Student: The target is an Arm DNA-binding domain-containing protein from Pseudomonadota.

Target sequence: MSLTDTALKALKPKDASYIVSDDRGLYIEVLPSGSIVWRYRYRLDGKREKLTLGKYPALTLKNARLKRDEAAHLVALGQSPAQKKQQEKVAGAEDATVADVQTRGDTWYE

Starting antibody Fv, numbered sequentially along its heavy (HC) and light (LC) chains: VH: EVQLQQSGAELVKPGASVKLSCTASGFTLTNLYIHWVKQRPEKGLEWIGRINPAIGNTKYDPKFQDKATITADTSSNTAYLQLSSLTSEDTAVYYCAGSFLLTLLYWGQGTTLTVSS VL: DIQMTQSPASLSASVGETVTITCRASGNIRGFVAWYQQKQGKSPQLLVYNAKNLFDGVPSRFSGSGSGTQYSLKINSLQPEDFGSYYCQHVSWNSYTFGGGTKLEIK

Backbone model:
């Protein structure tokens, strides 16, 4: 079922983390600390991947959905949003190494 | 709510440099890509470049690569656009804009730069 | 290196009419298109992203469409508050290119 702003405002931390789903792979994780993290989970080339989008309430429900939709558009075209995020980190390094094409630190999931 | 507040209008002489600022509130700057956009009345909107303030990397439109330098100061939650070797072609309104991934979602109010002798 | 050719450059229409603004990309941009409205003296505002996703809060009389190299913004039942300038933009990791803009005047 889709999240609502009312449901988000009512969330309480528990002794263990838990998730609450929105739609089309978007969900939140509520940590015991009270931190609320937006994530997007998807499949690409038979592999499951996930992307951390930001934290509620700074990233609002409507903006999390926009960010999910942009990431989903990349996935529909065969591109990994998680891999793009990793590639940007490497490009930001002063001496970006030519990495082995098999290196996928955040793409090996359950 | 994210708001982007830009510095005030500038009147400068040809050949000088100028540094325009864009301060974010309601959101930490490192959670956005910050873009700069030029607008002249007869030319419409032109994308200058962007910065990822979290890691400092930039990308520029080739037309602006020798004209513009984009920086960010995460401690002041502020991004900057520096324009060098100013000419009358640099007279324009300059916008900063924020994106999460791609689309320019948040826009500053614009800064008018006038380059005149 | 993608160029966006937006047409028409200007357009006059009456309240209640339906108008269509088009953008042609110089190559296949696979739906990586945003549309913005800019009212006189104001900053641009997002209308449509991913070619056809209406941004939350934008009136449903706006719609985006297209694929490949051709994209359109349609405004049904034009209202007085719709006058202003409209811009398409190719939005990708490596390229952000605006179309030339369309000035919409209400008769």

All structures and binding outcomes here are computed, not measured.

How does HC L102M + LC R30Y + LC Y49R fare?

Tutor: It ranks about level with the start. HC M102 adds packing on target L74, and LC Y30 keeps the arginine's contacts with target H73 and L77. LC R49 trades packing on target L66 and D69 for a salt bridge to D69. The pose shifts, and gains may offset losses.

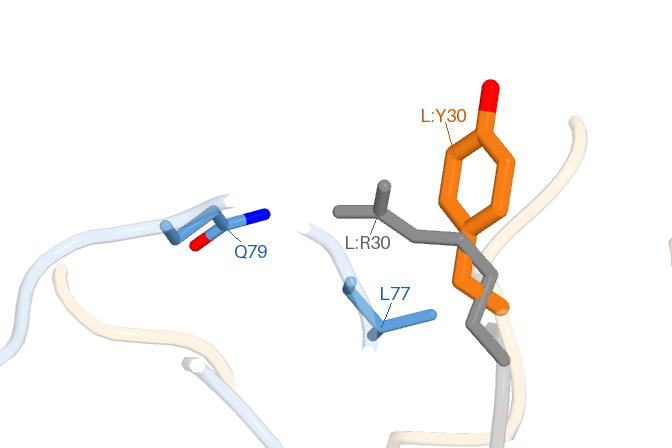
LC R30Y near target L77 and Q79, with the old side chain gray, the new one orange and target residues blue. Only one of the repeated predictions is pictured each time, with dashes for its possible hydrogen bonds; some don't hold up in repeat predictions, and the text doesn't count them.

Student: What about HC I55K + HC L105N + LC N53Y?

Tutor: That ranks lower. HC N105 gains a hydrogen bond to target N63, but LC Y53 finds no steady partner and HC K55 gives up packing on target E88. In the shifted pose, HC Y33 and N52 also lose their hydrogen bonds to E88, a plausible cause.

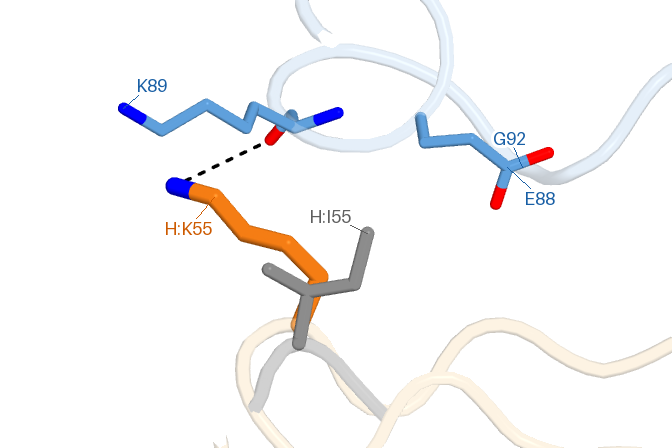
HC I55K with target E88, K89 and G92.

Student: And HC F27P + HC L102T?

Tutor: The ranking hardly moves. HC P27 rests on target A58 as the phenylalanine did, while HC T102 replaces leucine's backbone bond and packing at target E70 with a side-chain hydrogen bond.

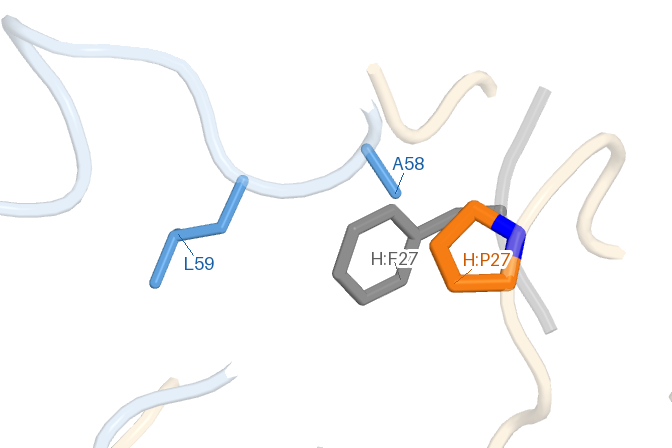
HC F27P beside target A58 and L59.

Student: What does HC T103E + LC N50K + LC N53Y do?

Tutor: It ranks far lower, and no reliable pose emerges. HC T103 had hydrogen-bonded to target E70, which a glutamate might repel, and LC N50 to target D69 and H73. No single change can be blamed.

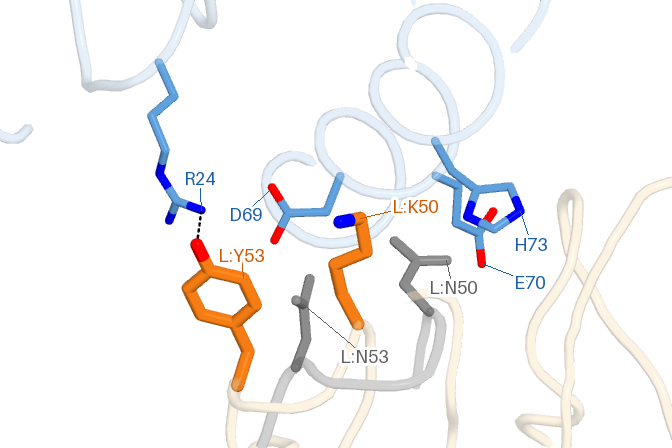
LC N50K + LC N53Y with target R24, D69, E70 and H73.

Student: How about HC L105Y alone?

Tutor: It ranks about the same. Leucine only grazed target N63 and L66, whereas tyrosine packs on L66 and E70 and hydrogen-bonds to E70, in a shifted pose. The contacts don't explain why this brings no gain.

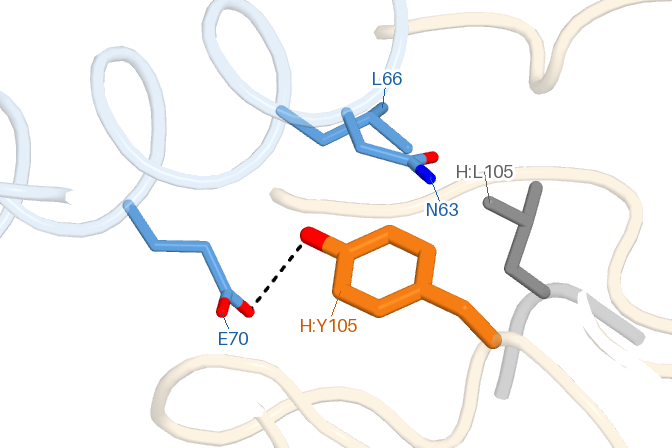
HC L105Y with target N63, L66 and E70.

Student: And HC L105Y + LC Y49V?

Tutor: Again the rank is similar. The small valine loses the framework tyrosine's hold on target L66 and D69, the pose moves, and HC Y105 now only brushes the target. LC Y49 seems replaceable.

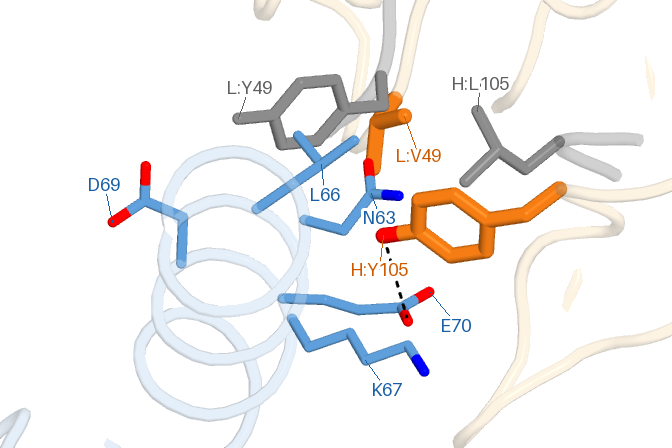
LC Y49V + HC L105Y with target N63, L66, K67, D69 and E70.

Student: What happens with LC N50F?

Tutor: The variant ranks lower. Phenylalanine packs on target D69, E70 and H73 but cannot make asparagine's hydrogen bonds to H73 and the D69 backbone. Its bulk may also drive the accompanying shift, which takes HC N52 and I55 off target E88.

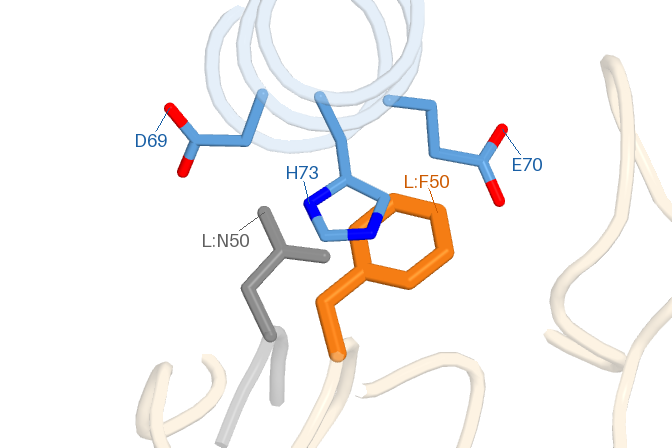
LC N50F with target D69, E70 and H73.

Student: And HC T103P?

Tutor: Far lower, with no dependable pose. Threonine bonded to target E70 through both backbone and side chain. Proline has neither a backbone NH nor a hydroxyl and may distort CDR-H3, so this anchor is probably lost.

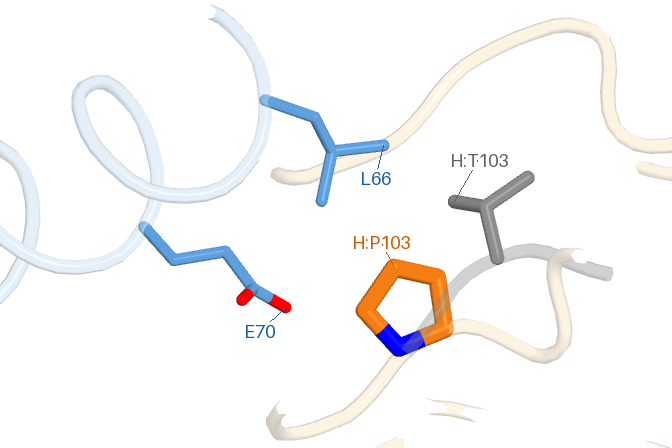
HC T103P near target L66 and E70.

Student: What about LC W93Y?

Tutor: It holds about the same rank. Tryptophan's packing on target L74 and K84 gives way to a faint touch on target E88. HC R50 gains a salt bridge to E88, perhaps compensating.

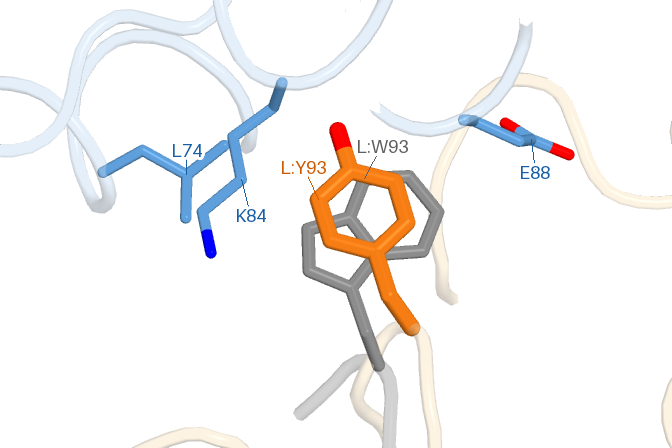
LC W93Y with target L74, K84 and E88.

Student: How does LC F32L do?

Tutor: It ranks higher and becomes the best design so far. Leucine keeps the packing on target H73 and L77 but leaves target L74, which HC L102 takes up. HC R50 gains the salt bridge to target E88, though LC N50 loses its bond to H73. The smaller side chain may let both chains settle better.

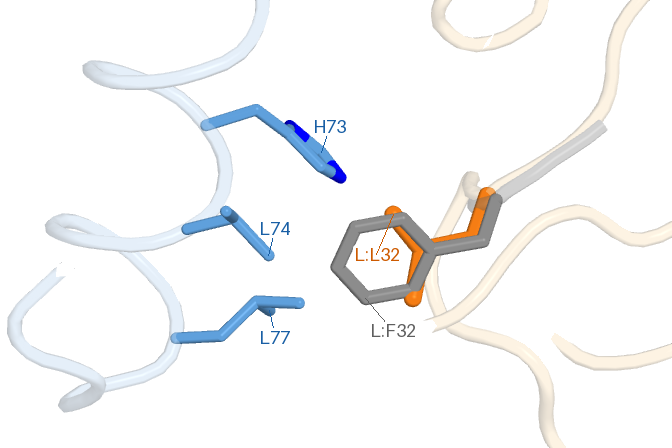
LC F32L with target H73, L74 and L77.

Student: On that design, what about HC N57I + LC R30T?

Tutor: The rank stays about level. HC I57 loses a hydrogen bond to target E88 but still packs on it and target G92. LC T30 preserves the backbone bond to target H73 and packing on L77.

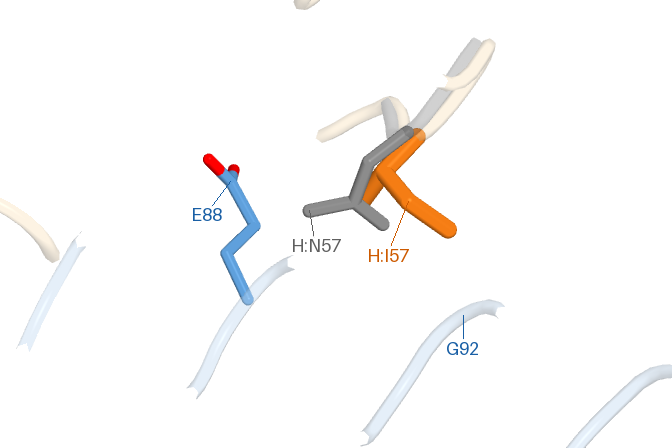
HC N57I with target E88 and G92.

Student: And LC R30K?

Tutor: No real difference in rank. Lysine keeps those same contacts, as tyrosine and threonine did. A bond made by the backbone probably explains this tolerance.

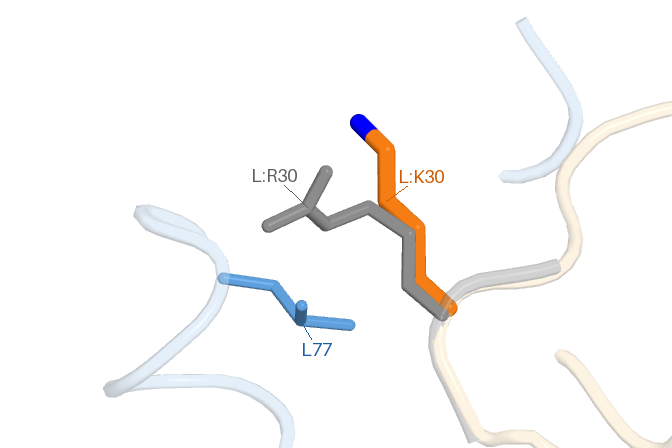
LC R30K near target L77, with the old binder laid onto the new pose.

Student: What comes of HC N31I + HC L105Y?

Tutor: This pair ranks higher and is carried forward. HC I31 lightly touches target A58 and L59, where asparagine had no steady contact. HC Y105 packs on target L66 and E70 and bonds to E70, while HC F27's packing and the HC R50 salt bridge are lost. The tyrosine alone didn't help the starting design, so the gain may depend on HC I31 or LC L32.

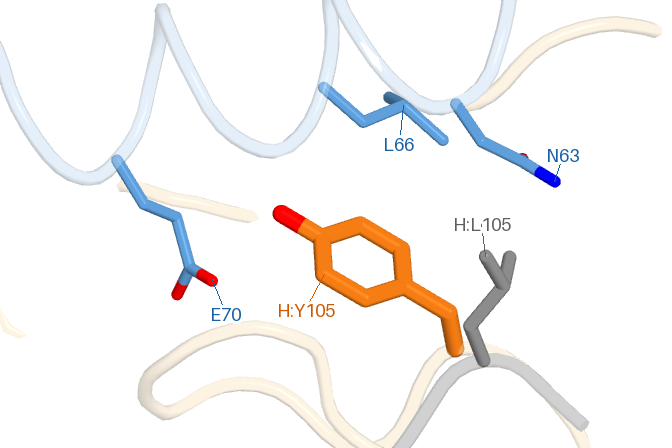
HC L105Y with target N63, L66 and E70.

Student: What about HC T28P?

Tutor: It ranks higher, giving a new best design so far. Threonine made no lasting contact, but proline packs on target A58, and HC I31 now does too. Proline's rigid ring may steady CDR-H1 against this small nonpolar residue.

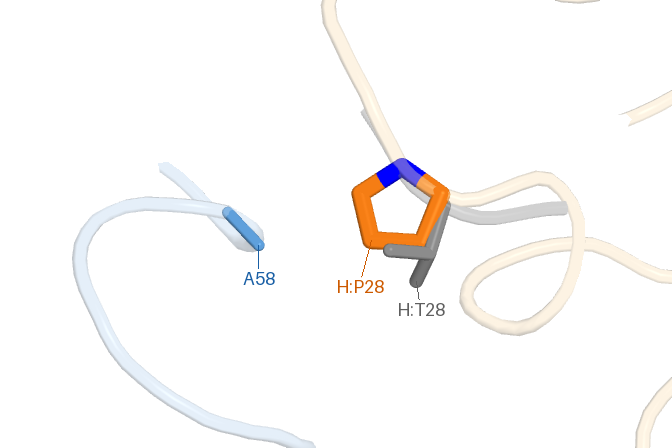
HC T28P beside target A58.

Student: And HC L102D + HC T103A + LC N50H?

Tutor: That variant ranks far lower. HC D102 gives up packing on target L74 and puts negative charge beside target E70. HC A103 keeps the backbone bond to E70 but lacks the hydroxyl's, and LC H50 loses the bond to the target D69 backbone. Repulsion and lost bonds could both contribute.

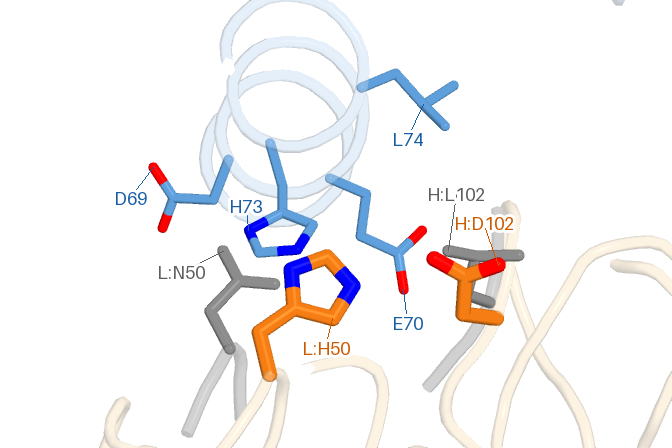
LC N50H + HC L102D with target D69, E70, H73 and L74.

Student: How about LC F55Y?

Tutor: Its rank is essentially unchanged. The ring still packs on target K62 and L66 and adds a hydrogen bond to K62, which may be worth little when water competes for the lysine.

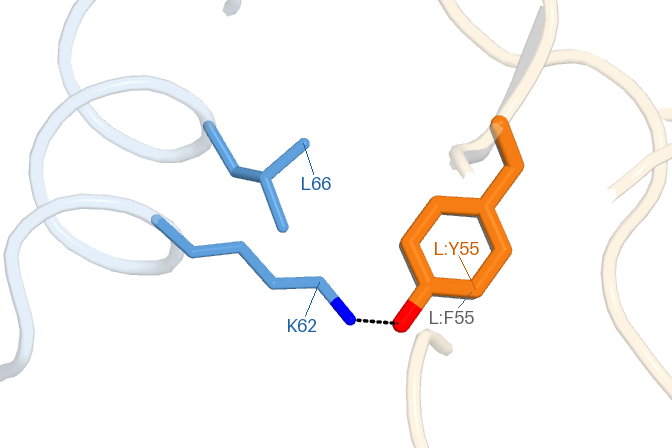
LC F55Y with target K62 and L66.

Student: What does HC F100L + LC K52N + LC W93D do?

Tutor: It ranks higher, and all three changes are kept. HC L100 leaves target L59 but still packs on target N63, L66 and K67. LC position 52 has no steady contact before or after. LC D93 swaps tryptophan's packing and its bond to target Q79 for a salt bridge with target K84, while HC R50 and N57 regain bonds to target E88. Charge pairing may help, but no change is isolated.

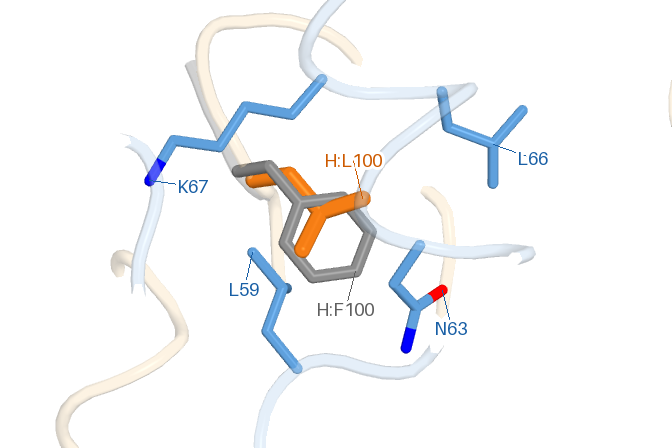
HC F100L with target L59, N63, L66 and K67.

Student: And HC I55V + HC L101Q + LC N50P?

Tutor: It ranks lower. HC V55 still packs on target E88, but polar HC Q101 leaves target K67 and A71, and LC P50 loses the bond to the target D69 backbone. The pose shifts, and HC Y105 loses its bond to target E70. Any of these could matter.

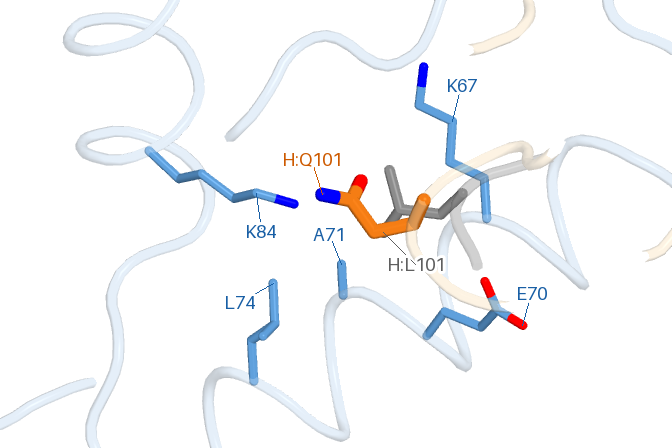
HC L101Q with target K67, E70, A71, L74 and K84.

Student: Which design is best overall?

Tutor: The one with HC T28P + HC N31I + HC F100L + HC L105Y + LC F32L + LC K52N + LC W93D. It ranks far higher than the start, with a confidently predicted interface.

Final sequence: VH: EVQLQQSGAELVKPGASVKLSCTASGFPLTILYIHWVKQRPEKGLEWIGRINPAIGNTKYDPKFQDKATITADTSSNTAYLQLSSLTSEDTAVYYCAGSLLLTLYYWGQGTTLTVSS VL: DIQMTQSPASLSASVGETVTITCRASGNIRGLVAWYQQKQGKSPQLLVYNANNLFDGVPSRFSGSGSGTQYSLKINSLQPEDFGSYYCQHVSDNSYTFGGGTKLEIK

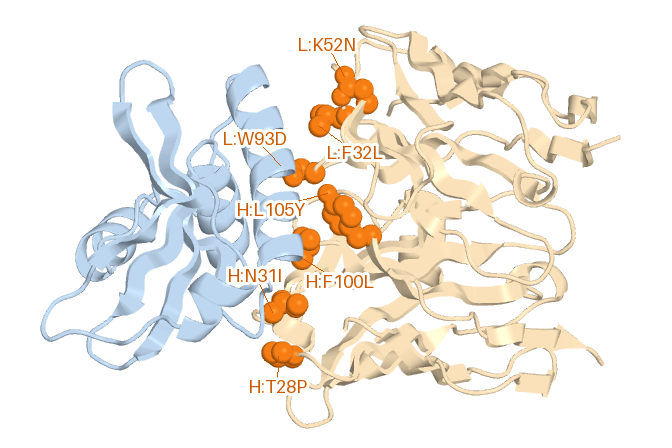
The final complex, target pale blue and binder pale orange, with side chains that differ from the start as orange spheres.

Student: So what does this target want from a binder?

Tutor: The predictions favor hydrogen-bond donors around two target glutamates. E70 takes the backbone of HC 102 and 103 and the hydroxyls of HC T103 and Y105. E88 takes HC Y33, R50, N52 and N57, although N57 appears replaceable. A small polar residue suits LC 50, where asparagine bonds to the target D69 backbone, and LC D93 complements target K84.

Around these, they favor moderately sized nonpolar side chains: LC L32 on target H73 and L77, HC P28 and I31 on target A58, and HC L100 and L101 along the target helix from N63 to A71. LC 30 and 49 tolerate varied side chains.

They argue against proline at HC 103 and phenylalanine at LC 50. Less certainly, since the changes came in combinations, they discourage acidic residues beside target E70, other replacements of LC N50, and anything that pulls CDR-H2 off target E88.